Student: The target is EthD, the ethyl tert-butyl ether degradation protein from Pseudomonadota: MEKIATGATHDDPTVTFYVIYTGGPDARFDRNWYVDHHLPLVMKSWSKYGLESVAALFRSGEQNGTQVICECNFRDMAAVHAAFDSPEAAAVMADVIHFTELMPQRLRVVPI

The starting antibody Fv, with each chain numbered sequentially, is: VH: QVQLVQSGAEVKKPGSSVKVSCKASGYTFDDYSINWVRQAPGQGLEWMGRVRGYSGSADYAEKFKKRVTITADKSTSTAYMELSSLRSEDTAVYYCARIDLFDLNSDYWGQGTLVTVSS VL: EIVLTQSPDFQSVTPKEKVTITCSANSAVDFVYWYQQKPDQSPKLWVHGLGFRGSGVPSRFSGSGSGTDFTLTINSLEAEDAATYYCHHYHAGILTFGGGTKVEIK

Co-folded model of the target and the binder:
Amino acid sequence: MEKIATGATHDDPTVTFYVIYTGGPDARFDRNWYVDHHLPLVMKSWSKYGLESVAALFRSGEQNGTQVICECNFRDMAAVHAAFDSPEAAAVMADVIHFTELMPQRLRVVPI
Amino acid sequence: QVQLVQSGAEVKKPGSSVKVSCKASGYTFDDYSINWVRQAPGQGLEWMGRVRGYSGSADYAEKFKKRVTITADKSTSTAYMELSSLRSEDTAVYYCARIDLFDLNSDYWGQGTLVTVSS
Amino acid sequence: EIVLTQSPDFQSVTPKEKVTITCSANSAVDFVYWYQQKPDQSPKLWVHGLGFRGSGVPSRFSGSGSGTDFTLTINSLEAEDAATYYCHHYHAGILTFGGGTKVEIK
């Protein structure tokens, strides 16, 4: 079983942030722009700094509160800082108005 | 919820040093940076530098690079700014602030610490 | 190095009238933030240059602009809006502030 020899790697766990958008169910959020333009822009901008994946989660139902969640996985915390401090970061943030007027909020999550 | 509470006002003589503390609460200190901004009486805001909560690494504005040391103690969720070789023009209110490009619902500022440099 | 230049330094404005504050960058930036500061208080994030408003910011405030030129507008000045306003840029880990614009009630 050769897999066990390579599985002895003790990499630090990845760092996951959620970017959340909170508001009413009627707040403008252009899902097509988000998925087709914004998320590709994020990957293009930050993959070189260690961003590994992004995924969009849209709320089911019509209640106030969290409407959209983006799951962002980075290699480590150093990658997070490199991405957020990058020259590309301002352009990523500037694209937000193209899909919503809800202000993003980020939070770190950890698996159980 | 999020609070940044700074140490009290100080009166210093020229040539001495001052160290201002900034105690953070209401969030995970490691996930954000703390910035230091000063404001001389009747003047505008001037960024001095920042420290990353996770790593303790710091960046400095060029104007202050030779005289300022910014540190973090994540076991106490506290950032520090030490300014050495004080001069009268260093008389200012010194703020710590959590400013983040991707968390714009609010940023958070300490109450400010007045440092007076007088001979 | 980004330098932000605000204009005017000072305005005295009749209540209910429009206030316009400008912020010019020495090279193109994607956006600026706007801070409000009242005497003896910490600055508060007030308006994002792309039109976002901070928590509790009245709809009479708006930000606009692109490239090198940005504007903060108060479309009908209220007494509580008397303050100093700073534009601010965050790029590649560097923070830059404009010189400030003080707004008073005439």
């Amino acid at each position: 079983m050769e897999k066990i020899a390579t599985g002895a790697t003790h990499d630090d766990p990845t760092v996951t942030f959620y970017v959340i958008y909170t508001g009413g169910p009627d707040a403008r959020f252009d899902r097509n722009w988000y998925v087709d333009h914004h998320l590709p822009l994020v990957m293009k901008s930050w993959s070189k700094y260690g961003l590994e994946s992004v995924a969009a989660l849209f709320r089911s139902g019509e209640q106030n509160g969290t409407q959209v969640i983006c799951e962002c996985n980075f290699r480590d915390m150093a990658a997070v800082h490199a991405a957020f401090d990058s020259p590309e970061a301002a352009a990523v943030m500037a694209d937000v108005i193209h899909f919503t007027e809800l202000m993003p909020q980020r939070l770190r999550v950890v698996p159980i | 919820q999020v609070q940044l509470v700074q140490s009290g006002a100080e009166v210093k003589k020229p040539g001495s040093s001052v160290k201002v503390s900034c105690k953070a609460s209401g969030y995970t200190f490691d996930d954000y940076s703390i910035n230091w901004v000063r404001q001389a009486p009747g003047q505008g805001l001037e960024w001095m530098g920042r420290v990353r909560g996770y790593s303790g690494s710091a960046d400095y504005a060029e104007k202050f690079k030779k005289r300022v040391t910014i540190t973090a103690d994540k076991s106490t969720s506290t950032a520090y700014m030490e300014l050495s070789s004080l001069r009268s023009e260093d008389t200012a209110v010194y703020y710590c602030a959590r400013i983040d490009l991707f968390d714009l619902n609010s940023d958070y500022w300490g109450q400010g610490t007045l440092v007076t440099v007088s001979s | 190095e980004i330098v932000l230049t605000q204009s005017p330094d000072f305005q005295s404005v009749t209540p209910k009238e429009k206030v316009t504050i400008t912020c010019s960058a020495n090279s193109a930036v994607d956006f600026v933030y706007w801070y409000q500061q009242k005497p003896d208080q910490s600055p508060k994030l007030w308006v994002h240059g792309l039109g976002f408003r901070g928590s509790g910011v009245p709809s009479r405030f708006s930000g606009s602009g692109s490239g090198t030129d940005f504007t903060l507008t108060i479309n009908s000045l209220e007494a509580e809006d008397a303050a100093t306003y700073y534009c601010h840029h965050y790029h590649a880990g560097i923070l830059t502030f404009g010189g400030g614009t003080k707004v008073e009630i005439k």

Tutor: All structures and outcomes here come from comparing computed models, not from measurements.

Student: Would a candidate with heavy-chain Tyr54Phe and light-chain Asp30Tyr and Phe52Trp be predicted to improve on the starting design?

Tutor: Yes, and it becomes the parent. Trp52 gives up target Ile97 but adds Met93, Leu102 and Pro104, and hydrogen-bonds to the Glu101 backbone. Tyr30 extends from target Ala90 to Ala91 and Ala94, while Phe54 keeps target Met77. Larger rings plausibly suit these nonpolar surfaces, though the credit is shared.

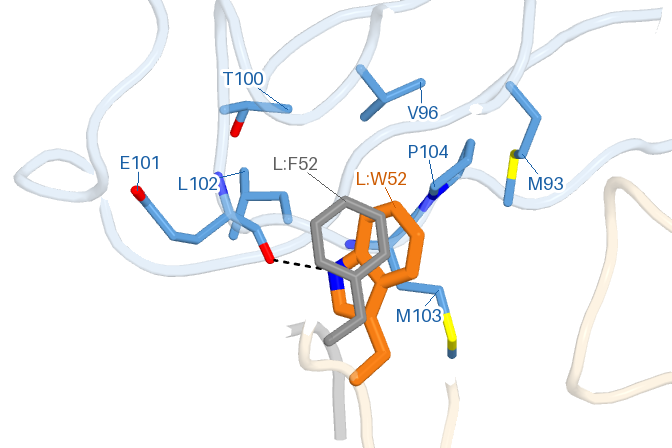
Light-chain Phe52Trp near target Met93, Val96 and Glu101 to Pro104, with the old side chain gray, the new orange and the target blue. The close-ups each come from a single predicted structure, whose polar contacts are dashed; a bond that most other predictions lack is treated as absent in the text.

Student: Is predicted binding better or worse after heavy-chain Arg50Val and Leu104Pro with light-chain Tyr30Asp?

Tutor: Worse, so the parent stays. Val50 loses arginine's salt bridge to target Asp85, and Asp30 lets go of target Ala91. Pro104 adds target Met93, apparently without compensating.

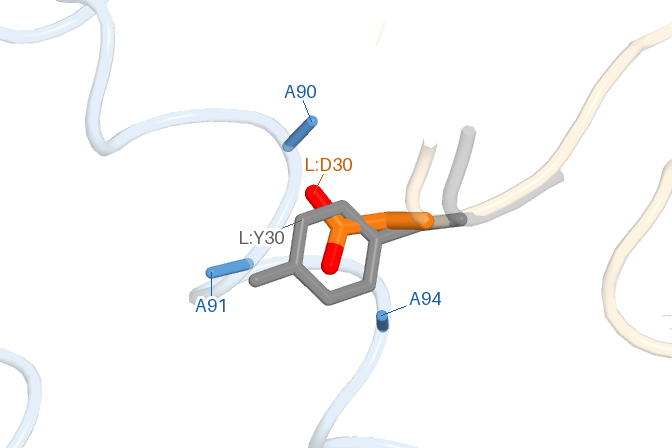
Light-chain Tyr30Asp beside target Ala90, Ala91 and Ala94.

Student: What's the computed outcome of heavy-chain Ser55Asp and Leu104Val?

Tutor: An improvement, giving a new parent. Val104 touches target Pro104 as well as Met103. Position 55 makes no lasting contact either way, but neighboring Phe54 gains target Ala78 and His81. Either mutation could be responsible.

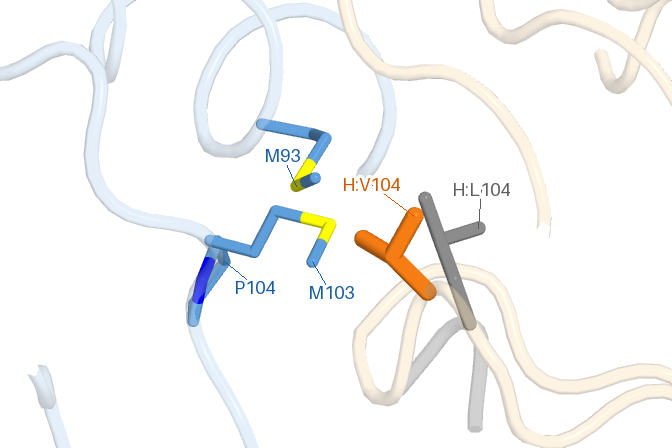
Heavy-chain Leu104Val beside target Met93, Met103 and Pro104.

Student: Is the candidate with light-chain Tyr30Gly, Phe31Met and Ala92Leu predicted to bind more strongly?

Tutor: No, much more weakly, and it is dropped. Gly30 abandons the target's alanine patch, and Met31 loses target Ala90, while Leu92 simply keeps target Pro87. Alanines leave a shallow helix surface that broad rings probably cover best.

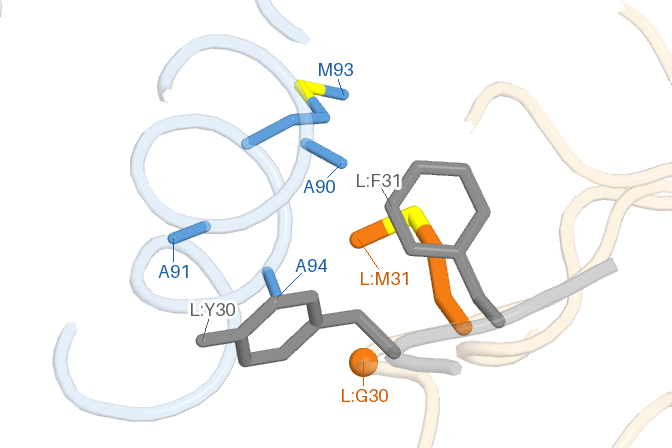
Light-chain Phe31Met and Tyr30Gly beside target Ala90, Ala91, Met93 and Ala94.

Student: Does modelled binding get worse or better with heavy-chain Asp31Ser and light-chain Leu50Arg?

Tutor: Worse, most likely, so we keep the parent. Ser31 touches target Phe17 but trades the salt bridge to target Arg108 for a hydrogen bond, although heavy-chain Asp30 picks up that bridge. Arg50 brings charge to a nonpolar patch, keeping target Ile97 but losing Met93 and Ala94.

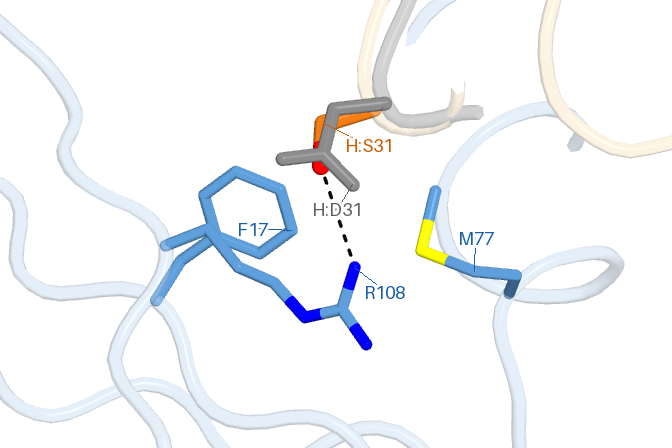
Heavy-chain Asp31Ser near target Phe17, Met77 and Arg108.

Student: Would adopting heavy-chain Val104Phe and light-chain Tyr90Ser improve predicted binding?

Tutor: Yes, and this becomes the parent. The contacts don't explain it: Phe104 keeps target Met103 but loses Pro104, and Ser90 gives up tyrosine's hydrogen bond to the target's Phe84 backbone.

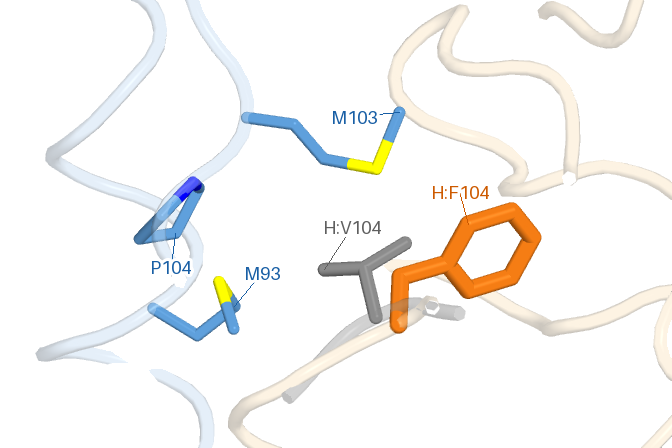
Heavy-chain Val104Phe beside target Met93, Met103 and Pro104.

Student: Should we expect better or worse binding after light-chain Trp52Val and Gly93Val?

Tutor: Far worse, so neither is kept. Val52 reaches only target Met103, surrendering tryptophan's broad coverage and its hydrogen bond. Val93 touches target Asp85 but loses the backbone-to-backbone hydrogen bond glycine makes there.

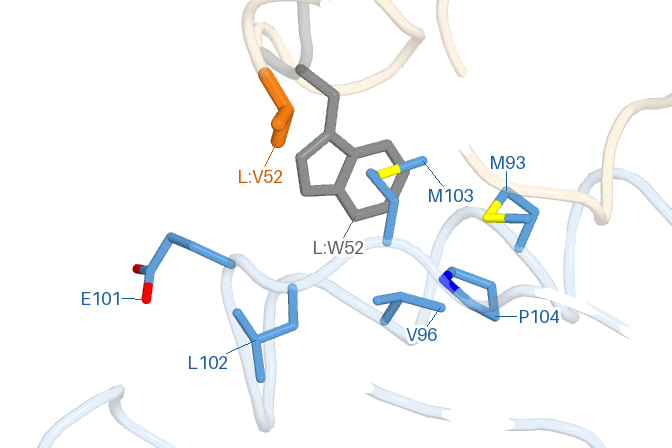
Light-chain Trp52Val near target Met93, Val96 and Glu101 to Pro104.

Student: What do heavy-chain Asp103Gln and light-chain Leu50Met do to predicted binding?

Tutor: There is no meaningful shift, and the parent stands. Gln103 leaves target Gln105 and just grazes Arg106. Met50 holds target Ile97 and exchanges Met93 for Ala94, so a similar nonpolar side chain seems acceptable.

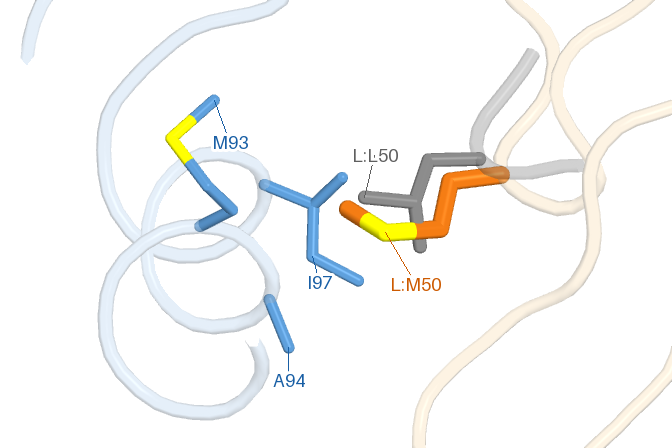
Light-chain Leu50Met beside target Met93, Ala94 and Ile97.

Student: Are heavy-chain Ser33Leu and Phe54Tyr predicted to strengthen binding?

Tutor: No, they appear to weaken it and are discarded. Leu33 settles against target His81, which heavy-chain Arg52 stops touching, perhaps through crowding. Tyr54 keeps target Ala78 and His81 but loses Met77.

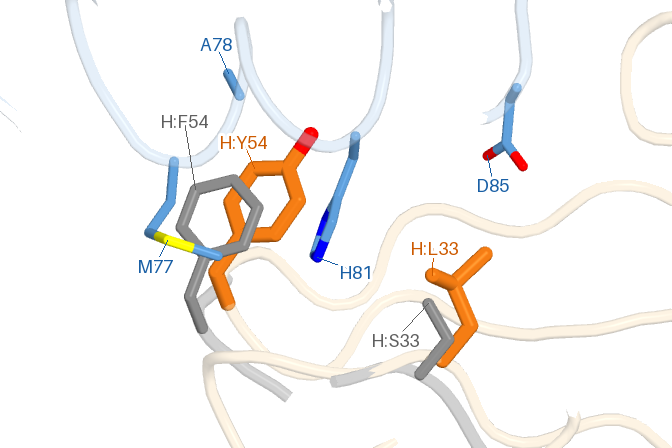
Heavy-chain Phe54Tyr and Ser33Leu near target Met77, Ala78, His81 and Asp85.

Student: Which way does modelled binding go with heavy-chain Asp31Pro and light-chain Phe31Trp and Leu50Gly?

Tutor: Sharply down, so the parent remains. Pro31 meets target Phe17 and Met77 but cannot form the salt bridge to Arg108. Gly50 loses target Met93 and hardly reaches Ile97. Trp31 loses target Ala90, so a bigger ring needn't cover more.

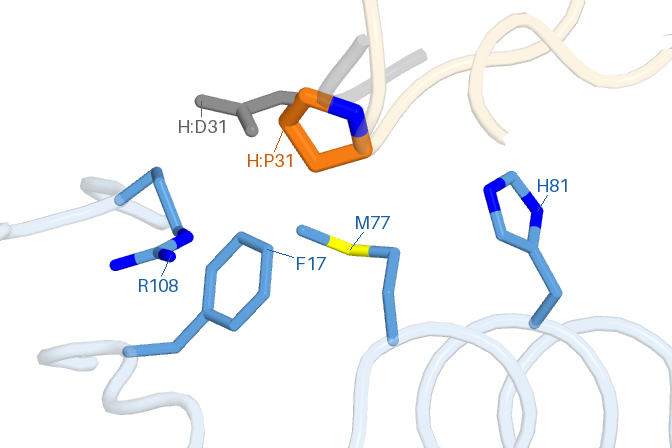
Heavy-chain Asp31Pro near target Phe17, Met77, His81 and Arg108.

Student: Would switching to heavy-chain Arg52Phe and light-chain Trp52Lys be a predicted improvement?

Tutor: No, a setback, and we don't switch. Phe52 still touches target His81 but loses the salt bridge to Asp85, which heavy-chain Arg50 takes over. Lys52 preserves the hydrogen bond to the target's Glu101 backbone, yet loses Met93, Val96, Leu102 and Pro104. That suggests tryptophan offers more than its hydrogen bond.

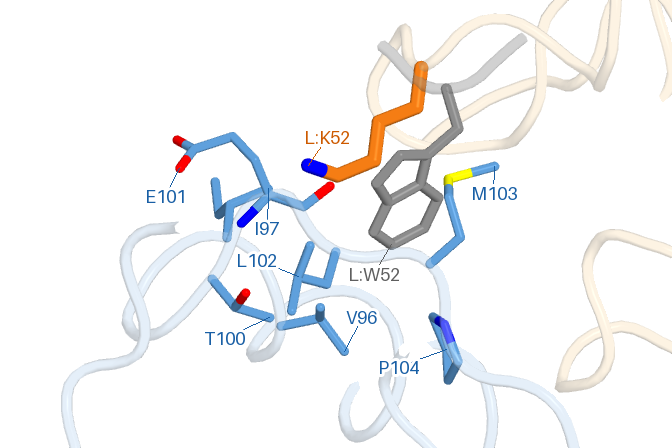
Light-chain Trp52Lys near target Val96, Ile97 and Glu101 to Pro104.

Student: Is binding expected to be better or worse after heavy-chain Arg50Val and Arg52Asn with light-chain Tyr30Val?

Tutor: Much worse, leaving the parent in place. Asn52 hydrogen-bonds to target His81, but with both arginines gone, no salt bridge to target Asp85 remains. Val30 also falls short of target Ala91.

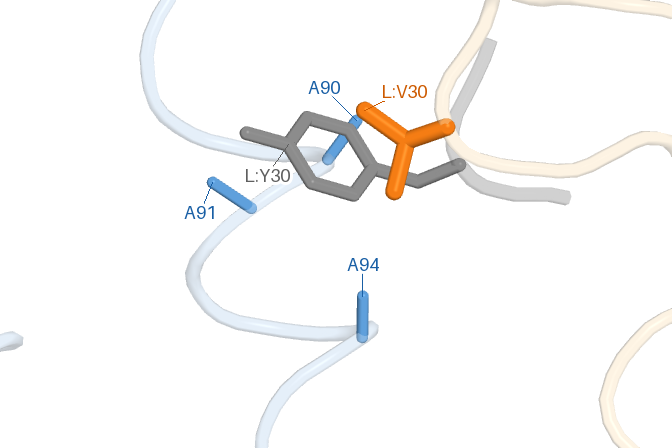
Light-chain Tyr30Val beside target Ala90, Ala91 and Ala94.

Student: What's the predicted result of heavy-chain Asp30Gln and Phe102Tyr with light-chain Ala92Val?

Tutor: A reduction, so they aren't retained. Phe102 nestles among target Trp46, Phe84, Ala89 and Met93. Tyr102 loses Phe84, perhaps because its hydroxyl suits that hydrophobic pocket poorly. Position 30 stays peripheral, and Val92 keeps target Pro87.

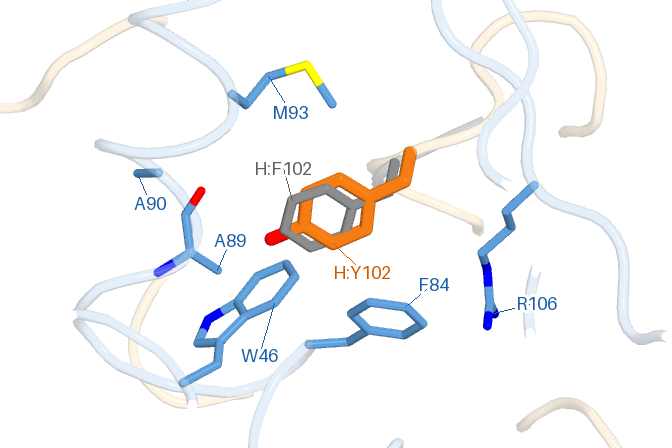
Heavy-chain Phe102Tyr among target Trp46, Phe84, Ala89 and Met93.

Student: Is a candidate with heavy-chain Asn105Leu and light-chain Gly93Ile predicted to bind more tightly?

Tutor: No, it appears weaker, and the parent holds. Leu105 makes firmer contact with target Met103, but Ile93, like valine, loses the backbone hydrogen bond to target Asp85. Glycine may permit a loop shape that branched residues resist.

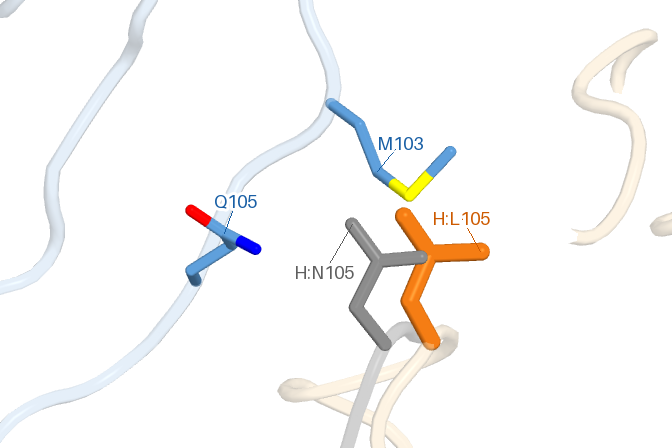
Heavy-chain Asn105Leu beside target Met103 and Gln105.

Student: Does computed binding worsen or improve with light-chain Phe31Val and Gly93Val?

Tutor: It worsens greatly, so we pass. Val31 loses phenylalanine's hold on target Ala90, Met93 and Ala94, and light-chain Leu50 comes away from target Met93 and Ile97. Val93 again forfeits the backbone hydrogen bond.

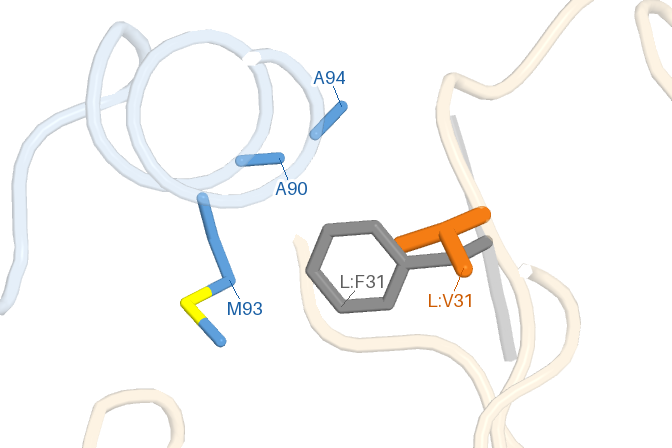
Light-chain Phe31Val near target Ala90, Met93 and Ala94.

Student: Would heavy-chain Asp103Val with light-chain Tyr30Val be predicted to beat the parent?

Tutor: No, it's a large setback and goes no further. Val103 shifts from target Gln105 to Arg106, placing a nonpolar group by a charged residue. Val30 keeps only target Ala90, seemingly too short to span the alanines.

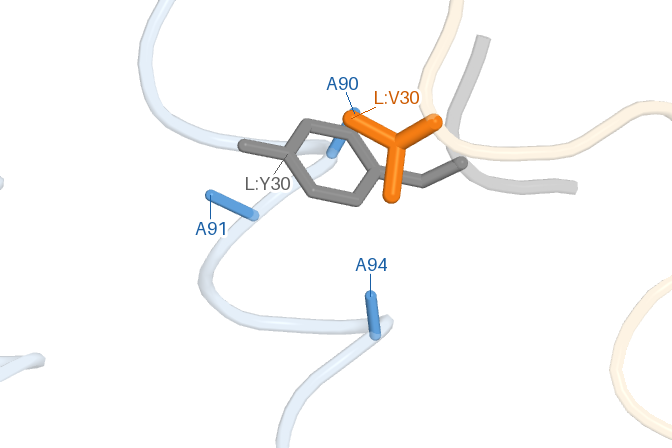
Light-chain Tyr30Val beside target Ala90, Ala91 and Ala94.

Student: Is modelled binding better or worse after heavy-chain Asp31Glu and light-chain Trp52Phe?

Tutor: Worse, apparently, so the parent is unchanged. Glu31 retains the salt bridge to target Arg108 and adds Met77. Phe52 touches only target Glu101 and Met103 and has no ring NH to donate a hydrogen bond, making it the likelier cause.

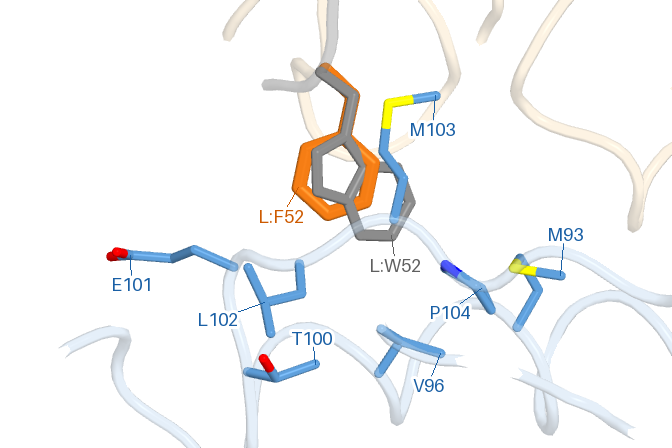
Light-chain Trp52Phe near target Met93, Val96 and Glu101 to Pro104.

Student: What's the predicted outcome of heavy-chain Ser33Phe and Phe104Tyr with light-chain Tyr30Phe?

Tutor: A large reduction, so the parent survives. Phe30 covers the same target alanines, and Tyr104 adds target Gln105. Phe33, however, presses against target His81, while heavy-chain Arg52 loses its bridge to target Asp85, though heavy-chain Arg50 forms one. Heavy-chain Asp31 also loses packing against target Arg108. As with leucine, bulk at position 33 may displace its neighbors.

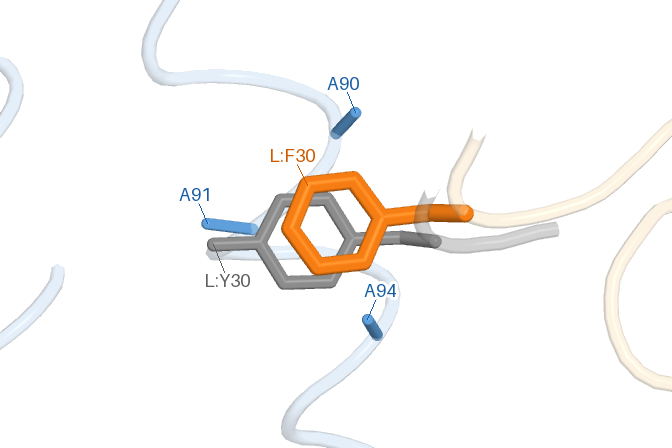
Light-chain Tyr30Phe beside target Ala90, Ala91 and Ala94.

Student: Which design comes out best overall?

Tutor: The current parent, carrying heavy-chain Tyr54Phe, Ser55Asp and Leu104Phe and light-chain Asp30Tyr, Phe52Trp and Tyr90Ser. It has a confidently modelled interface and is predicted to bind far better than the start: VH: QVQLVQSGAEVKKPGSSVKVSCKASGYTFDDYSINWVRQAPGQGLEWMGRVRGFDGSADYAEKFKKRVTITADKSTSTAYMELSSLRSEDTAVYYCARIDLFDFNSDYWGQGTLVTVSS VL: EIVLTQSPDFQSVTPKEKVTITCSANSAVYFVYWYQQKPDQSPKLWVHGLGWRGSGVPSRFSGSGSGTDFTLTINSLEAEDAATYYCHHSHAGILTFGGGTKVEIK

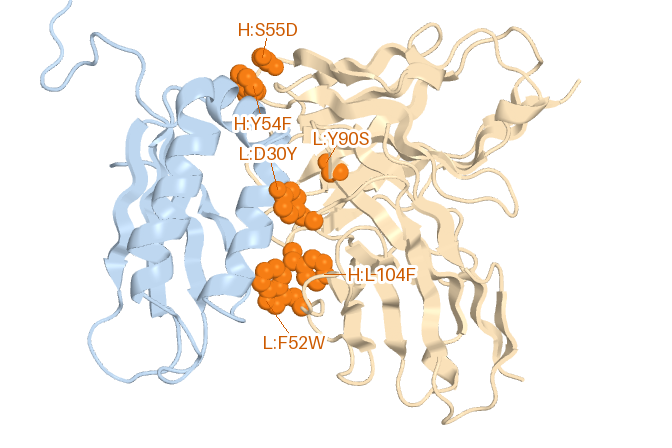
The final complex, with the target pale blue, the binder pale orange and side chains that differ from the start as orange spheres.

Student: What does this target want from a binder?

Tutor: The predictions favor aromatic coverage of its nonpolar surface. In the light chain, that means Tyr30 and Phe31 over the target helix from Ala90 to Ala94, and Trp52 spanning target Met93, Val96 and Leu102 to Pro104 while bonding to the Glu101 backbone. Light-chain position 50 suits leucine or methionine beside target Ile97. In the heavy chain, they favor Phe102 by target Trp46 and Phe84, Phe54 by target Met77 and His81, and Phe104 against target Met103.

Around these, they favor complementary charges: heavy-chain Asp31 with target Arg108, heavy-chain Arg52 with target Asp85, and heavy-chain Asp100, never varied, with target Arg106. Light-chain Gly93 supplies a backbone hydrogen bond to target Asp85.

They disfavor shrinking the light-chain rings, branching at light-chain 93, bulk at heavy-chain 33, hydroxyls on those heavy-chain phenylalanines and removing the charged partners. Since mutations always came in groups, each single-position preference remains an inference.